The target was (4S)-4-hydroxy-5-phosphonooxypentane-2,3-dione isomerase from Propionibacteriales.

Target sequence: MITTVCNVHVTDNGIEAFRAASLANAEASRNEPGVTRFDLLQQVDDPTRFILYEEYVDEAATQAHKTTPHYLTWREAVAELMATPRVTYSFGDKL

Starting antibody Fv, numbered sequentially along each chain: VH: QVELVQSGAEVKKPGESLKISCKGSGYNFTSFPLGWVRQAPGKGLEWMGIIITILDDTRYSPSFQGQVTISADKSISTAYLQWSSLKASDTAMYYCATGDDDKEALEYWGQGTLVTVSS VL: DIALTQPASVSGSPGQSITISCTGTSSTGKKLTFVSWYQQHPGKAPKLMIYDAKWRASGVSNRFSGSKSGNTASLTISGLQAEDEADYYCSSYLAWKLSFVFGGGTKLTVL

This is the structural model for those sequences.
């Protein structure tokens, strides 16, 4: 099992567009056979900050996700919305 | 630290086959796709193609589709670029490169393999 | 598909600022996306300087900056130094094809 945590900071003007694109990506991603969880979290006290919390059955599933039309659409849609570069951390099995 | 170490320079004749290698270390080889870039003498950089190493999934630039084979052996963290029949126009420096998929860029490069094809 | 055009050469004196342009053209109307910039000294592999048009790669001096407006990306080098003399390539990542494209390169001479 692989868990990824993607830390995102968007521009003030980018909040709604990022939320909409990321909700669409999350919905499509939950239909991938290798994806067991795909959540968008928005920080309570700073609405410009989000986390994409993702769980995959294995490492191959993480790479298969990045080849899907819905991921590629998302990547293009959010490219101009970043206030800082996004940072993703990957984790193994839950302890 | 990420390191890509390529096989040594090659001198070949037209019509010969060749397989050059790129060994990754200091990272999980299956976590990053790996690409190949050509640079002919005195010329610019040209994208050849990528392998998504854990999926064994290759995508070629149209200019190189059918001209070369990109492959990998995950058990030894090594990617390959292969010709079945070399041409003089294949004379070039060949780089492997990889990077963090959050950047959509080639952050790490091998040292290059010079391939010279002449009579 | 996108073709990238760079000037063949630029020059500047130590301490000056210079800018290298990279203009994308596409027969299908695709936008210039995910621009990166590479520095290549003679006999060396390329080095990533800028990714996603404006973010510096790790360890890259803040004298290097990038921007994009429309279909033109720019690399600016301030406080020009002798060691900045190199070839510079822009590239674009075509996400729908999982593919890169490179510009023709720009030779920077420091006089």
């Amino acid at each position: 099992m692989i868990t990824t945590v993607c830390n995102v900071h968007v521009t003030d003007n980018g909040i709604e567009a990022f939320r909409a694109a990321s909700l669409a990506n999350a919905e499509a991603s939950r239909n991938e056979p290798g994806v067991t969880r795909f959540d968008l979290l928005q920080q309570v006290d700073d609405p410009t900050r989000f986390i994409l919390y993702e769980e995959y059955v294995d490492e191959a599933a993480t790479q298969a996700h990045k080849t899907t039309p819905h991921y590629l659409t998302w990547r293009e849609a959010v490219a101009e919305l970043m206030a800082t570069p996004r940072v993703t951390y990957s984790f193994g099995d839950k302890l | 630290q990420v390191e890509l170490v390529q096989s040594g320079a090659e001198v070949k004749k037209p019509g010969e086959s060749l397989k050059i290698s790129c060994k990754g270390s200091g990272y999980n080889f299956t976590s990053f796709p790996l690409g190949w870039v050509r640079q002919a003498p005195g010329k610019g950089l040209e994208w050849m193609g990528i392998i998504i190493t854990i999926l064994d999934d290759t995508r070629y630039s149209p200019s190189f589709q059918g001209q070369v084979t990109i492959s990998a052996d995950k058990s030894i963290s090594t990617a390959y670029l292969q010709w079945s029949s070399l041409k003089a126009s294949d004379t070039a420096m060949y780089y492997c490169a990889t990077g963090d998929d959050d950047k959509e860029a080639l952050e790490y490069w091998g040292q290059g393999t010079l391939v010279t094809v002449s009579s | 598909d996108i073709a990238l055009t760079q000037p063949a050469s630029v020059s500047g004196s130590p301490g000056q600022s210079i800018t290298i342009s990279c203009t994308g053209t596409s027969s299908t109307g695709k936008k210039l996306t995910f621009v990166s910039w590479y520095q290549q000294h003679p006999g060396k592999a390329p080095k990533l300087m800028i990714y996603d048009a404006k973010w510096r790669a790790s360890g890259v001096s803040n004298r290097f900056s990038g921007s994009k407006s429309g279909n033109t990306a720019s690399l600016t080098i301030s406080g020009l130094q002798a060691e900045d003399e190199a070839d510079y390539y822009c590239s674009s990542y075509l996400a729908w094809k999982l593919s890169f494209v490179f510009g023709g390169g720009t030779k920077l001479t420091v006089l």

All structures and outcomes here were computed, so a prediction rather than an assay decided each comparison.

## Heavy-chain L55 and D102

With the starting design as parent, heavy-chain L55->M/D102->Q lowered predicted affinity. In CDR-H2, leucine had rested against target A60, Q63 and A64, and methionine lost A60. In CDR-H3, glutamine kept the packing against target R86 and a hydrogen bond to T88, but gave up aspartate's salt bridge to R86 and its bond to the T88 backbone. The lost charge was a plausible cause, though this mutant could not separate the two substitutions.

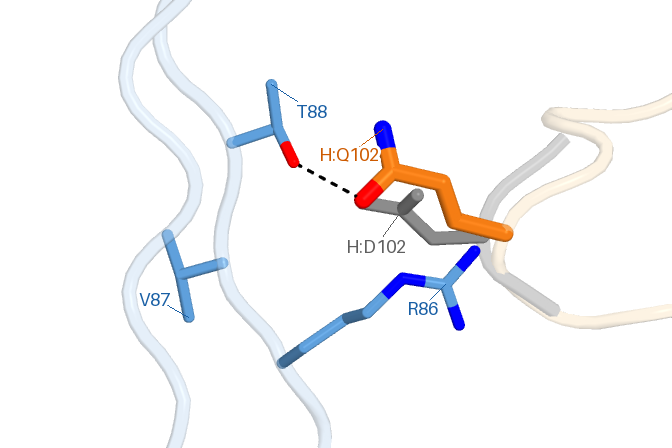
Heavy-chain D102->Q, with the old side chain in gray, the new one in orange, and target R86, V87 and T88 in blue. In every panel, a dashed line is a polar contact in that particular model; only those that persist from model to model count as bonds in the text.

## Light-chain W96

Carrying light-chain W96->G, the modelled complex appeared about as stable as the parent, which was retained. This CDR-L3 tryptophan only grazed target L72, as did glycine, so the large ring apparently contributed little in this background.

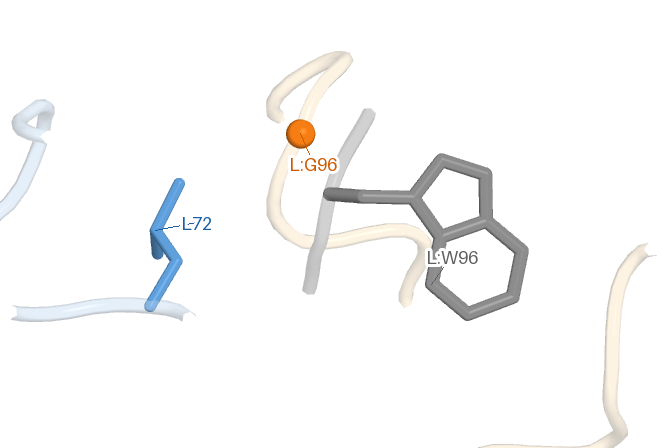
Light-chain W96->G beside target L72.

## Heavy-chain D101

Heavy-chain D101->T was predicted to preserve affinity and was not kept. Threonine still lay against target K66 but could not form aspartate's salt bridge. Neighboring heavy-chain D102 picked up a bridge to K66 while losing its bond to the target T88 backbone, so a second CDR-H3 carboxylate may have covered for the first.

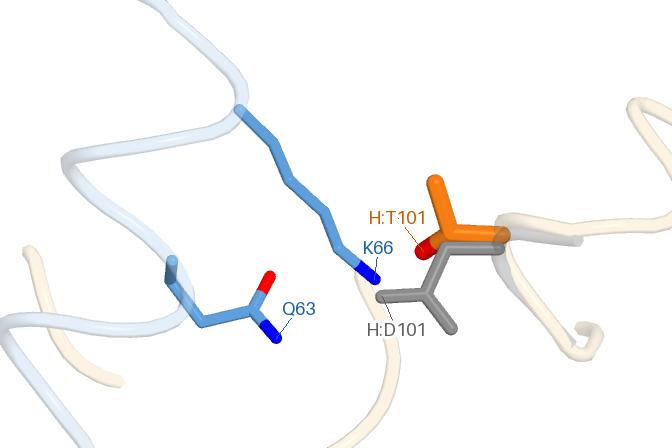
Heavy-chain D101->T with target Q63 and K66.

## Heavy-chain N28

With heavy-chain N28->R in place, the antibody was expected to bind as before, and the parent stayed. In CDR-H1, a hydrogen bond to target E59 became a salt bridge. The cost of desolvating and ordering a long arginine may have cancelled the added attraction.

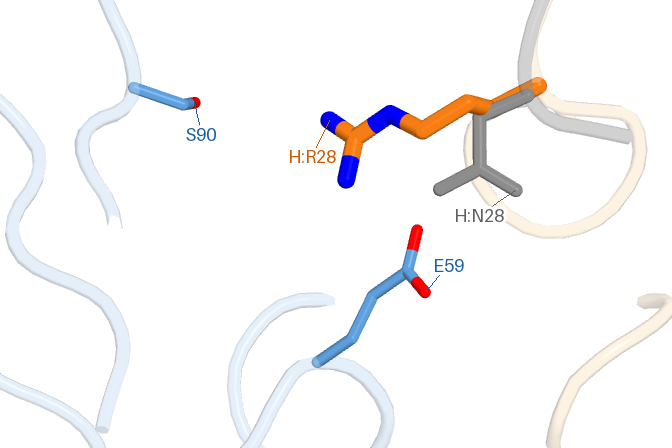
Heavy-chain N28->R with target E59 and S90.

## Light-chain W55

The substitution light-chain W55->F brought an improvement in predicted binding and was carried forward. The CDR-L2 tryptophan had covered A83, T84 and P85 in a target loop, and phenylalanine reached M82 as well. Light-chain K54 also gained a hydrogen bond to the target M82 backbone, and light-chain T33 came against target A79. The smaller ring may have let this part of the light chain settle closer.

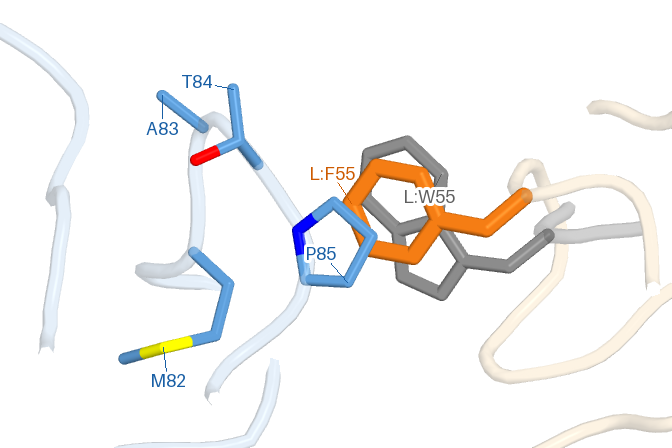
Light-chain W55->F with target M82, A83, T84 and P85.

## Heavy-chain D102

Against the new parent, heavy-chain D102->Q alone lowered predicted affinity, so aspartate stayed. Glutamine again lost the salt bridge to target R86 and the bond to the T88 backbone, along with packing against V87. Heavy-chain D101 also lost its backbone hydrogen bond to target R75. A new backbone bond from Q102 to target R86 evidently did not compensate, which suggested that this site favored a short, charged carboxylate over a longer, neutral amide.

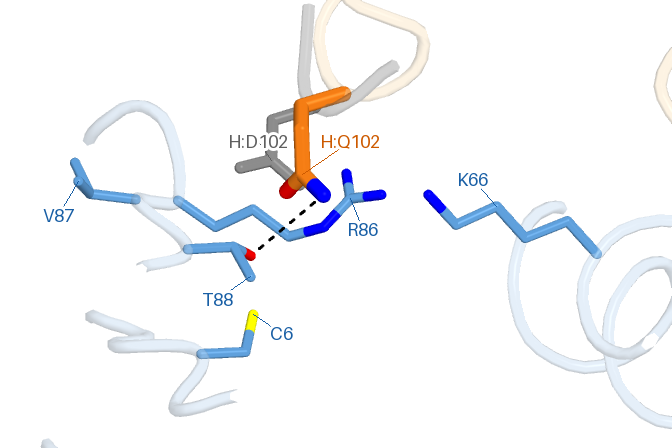
Heavy-chain D102->Q among target residues including R86, V87 and T88.

## Light-chain L98

Carrying light-chain L98->F, the modelled complex appeared more stable than the parent and replaced it. Leucine had only skimmed target K66, T67 and L72, whereas phenylalanine packed against T67 and L72. Nearby light-chain W96 now lay against target P69 and L72 and hydrogen-bonded to E76. The broader ring seemed to seat CDR-L3 on this helical surface. That apparently outweighed losses in the heavy chain: the backbone bonds from S31 to target Q63 and from D101 to target R75, and the salt bridge from E104 to target R86.

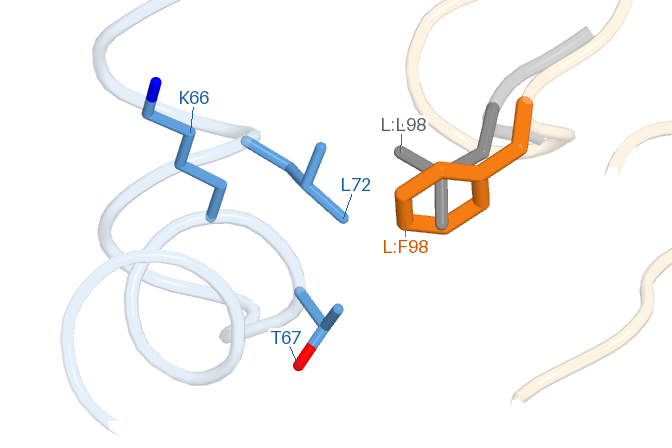
Light-chain L98->F with target K66, T67 and L72.

## Heavy-chain E104 and light-chain T33

Heavy-chain E104->S/light-chain T33->L was predicted to enhance affinity, and this mutant became the parent. Serine replaced glutamate's packing and salt bridge at target R75 with a hydrogen bond. In CDR-L1, threonine had by then no persistent contact, while leucine lay across target E76, A79 and E80.

Heavy-chain D101 regained its backbone bond to target R75 and light-chain K31 paired with target E80, although light-chain W96 lost its bond to target E76. Leucine may have supplied missing nonpolar surface, and serine may have made room around target R75, but neither was tested alone.

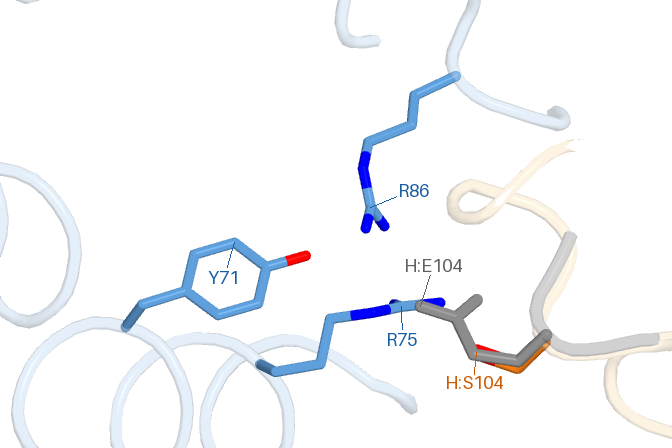
Heavy-chain E104->S with target Y71, R75 and R86.

## Heavy-chain N28 again

With heavy-chain N28->S, the antibody was expected to bind as before, and the substitution was not kept. The shorter serine lost asparagine's hydrogen bond and scarcely reached target E59. Together with the arginine result, this suggested that the position counted for little.

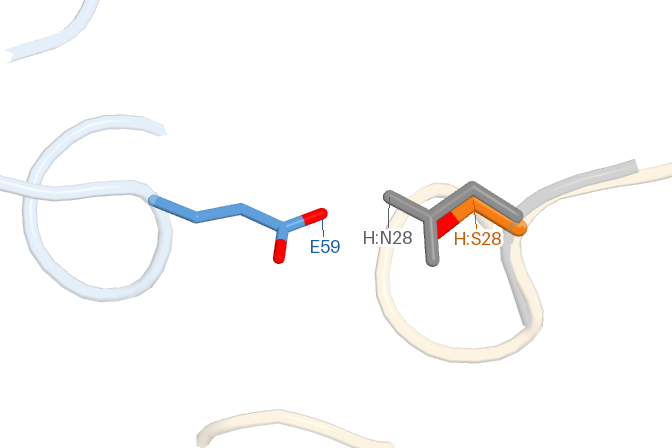
Heavy-chain N28->S beside target E59.

## Heavy-chain D101 and light-chain F34

The pair heavy-chain D101->E/light-chain F34->L made no appreciable change to predicted binding, and the parent stood. Glutamate stayed against target K66 but lost that salt bridge and the hydrogen bonds to Y71 and R75. Leucine kept phenylalanine's contacts with target R75 and A79 but not E76, and light-chain L33 slipped off target A79. The contacts did not explain why these losses were tolerated.

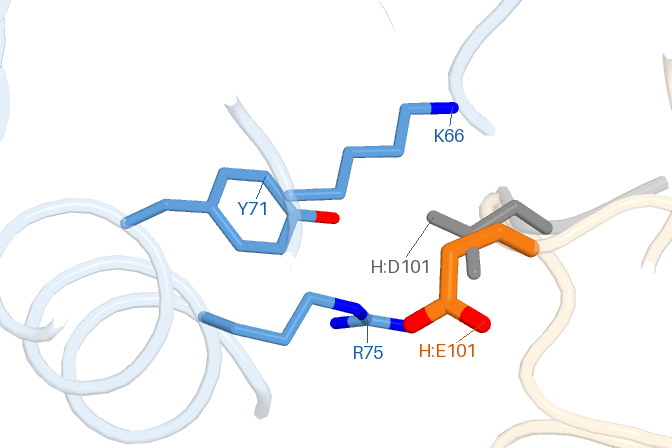
Heavy-chain D101->E with target K66, Y71 and R75.

## Light-chain L33

Light-chain L33->I kept predicted affinity at the parent's level and was not adopted. The beta-branched isoleucine held target E76 but lost A79 and E80. Meanwhile heavy-chain D102 gained a salt bridge to target K66, and light-chain W96 traded packing against target E76 for a hydrogen bond. Either these shifts compensated or leucine's full reach was unnecessary.

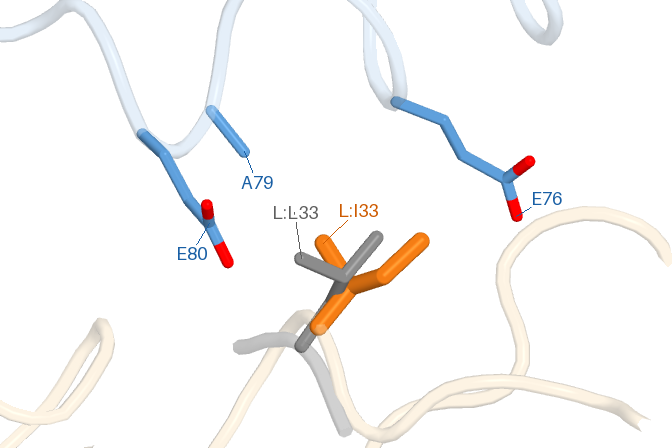
Light-chain L33->I with target E76, A79 and E80.

## Heavy-chain D101 again

Carrying heavy-chain D101->F, the modelled complex appeared as stable as the parent, which remained in place. Phenylalanine leaned on target K66 without aspartate's polar links to K66, Y71 and R75. As with threonine, heavy-chain D102 took over the salt bridge. Light-chain W96 also exchanged packing for a hydrogen bond at target E76. Every residue tried at heavy-chain 101 packed against target K66, perhaps the more useful contact.

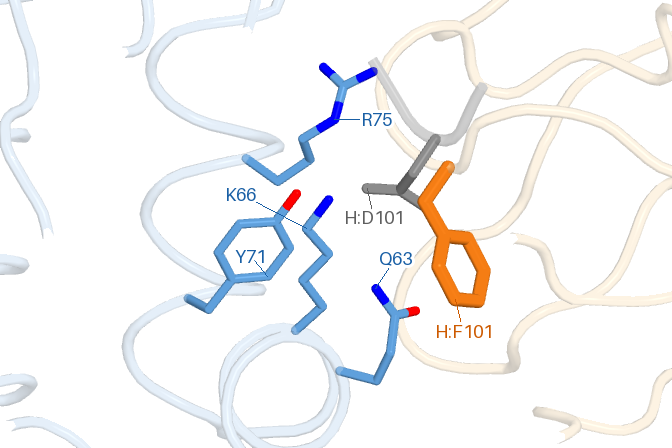
Heavy-chain D101->F with target Q63, K66, Y71 and R75.

## Heavy-chain I54 and light-chain F55

With heavy-chain I54->V/light-chain F55->W, the antibody was expected to bind much as before, and neither substitution was kept. Valine held target A60 and Q63 but lost E59, while heavy-chain I52 came against target Q63. Restoring tryptophan removed both the packing against target M82 and the bond from light-chain K54 to its backbone. Phenylalanine's earlier advantage may therefore have depended on the background, or the heavy-chain change may have offset its loss.

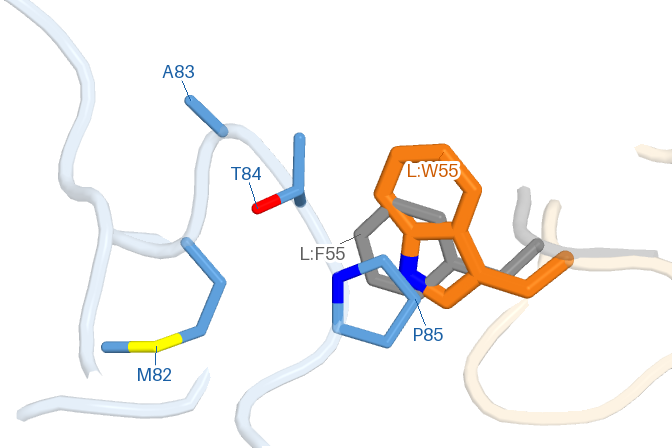
Light-chain F55->W with target M82, A83, T84 and P85.

## Heavy-chain N28 and light-chain K31

The pair heavy-chain N28->H/light-chain K31->N left predicted binding essentially unchanged and was set aside. Histidine preserved the hydrogen bond to target E59, while asparagine lost lysine's salt bridge to target E80 and found no lasting partner. That bridge seemed dispensable, possibly because light-chain K68 in the framework also paired with target E80.

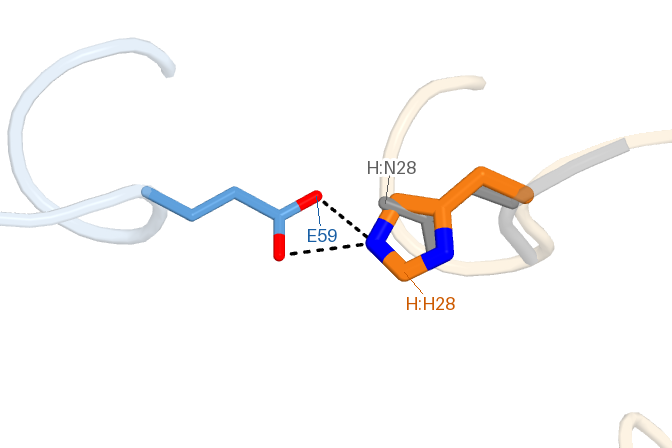
Heavy-chain N28->H beside target E59.

## Heavy-chain I54

Heavy-chain I54->M held predicted affinity at the parent's baseline and was not carried forward. Like isoleucine, methionine covered target E59, A60 and Q63, suggesting that this helical patch accepted nonpolar side chains of different shapes. Heavy-chain D101 lost its salt bridge to target K66, again without evident cost.

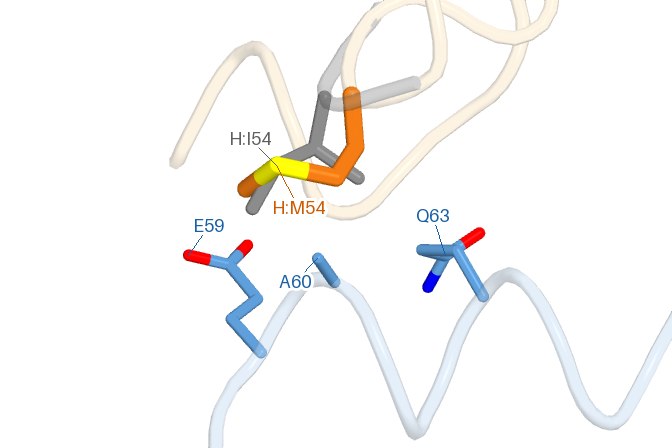
Heavy-chain I54->M with target E59, A60 and Q63.

## Heavy-chain T30

Carrying heavy-chain T30->K, the modelled complex appeared about as stable as the parent, so threonine stayed. Lysine turned a hydrogen bond to target E59 into a salt bridge. As at heavy-chain 28, a positive charge seemed to offer this glutamate no more than a neutral polar group did.

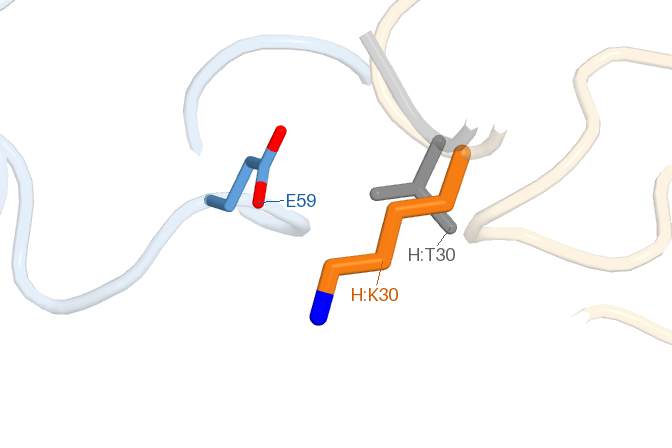
Heavy-chain T30->K beside target E59.

## The best design and what the predictions favored

The best design combined heavy-chain E104->S with light-chain T33->L/W55->F/L98->F. It was predicted to bind far better than the start, and its interface was modelled with confidence.

Final sequence: VH: QVELVQSGAEVKKPGESLKISCKGSGYNFTSFPLGWVRQAPGKGLEWMGIIITILDDTRYSPSFQGQVTISADKSISTAYLQWSSLKASDTAMYYCATGDDDKSALEYWGQGTLVTVSS VL: DIALTQPASVSGSPGQSITISCTGTSSTGKKLLFVSWYQQHPGKAPKLMIYDAKFRASGVSNRFSGSKSGNTASLTISGLQAEDEADYYCSSYLAWKFSFVFGGGTKLTVL

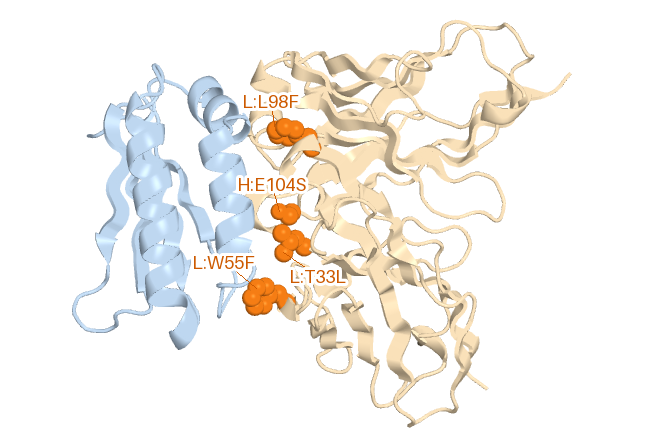
The whole final complex, with the target in pale blue, the antibody in pale orange and the side chains that differ from the start as orange spheres.

The predictions favored close nonpolar packing by the light chain. The clearest cases were light-chain F98 against target T67 and L72, with light-chain W96 packed alongside, and light-chain F55 against the target loop from M82 to P85, although tryptophan matched it in one double mutant. Light-chain L33 near target E76 and a small, polar heavy-chain S104 at target R75 were favored as a pair, and isoleucine could stand in for that leucine.

On the heavy chain, the predictions favored aspartate at 102, facing target R86 and T88. Glutamine there was the substitution to avoid, appearing in both mutants predicted to bind less well. Heavy-chain 54 accepted several nonpolar side chains, and heavy-chain 101 accepted quite different residues that all packed against target K66. Adding salt bridges to target E59 brought no predicted gain.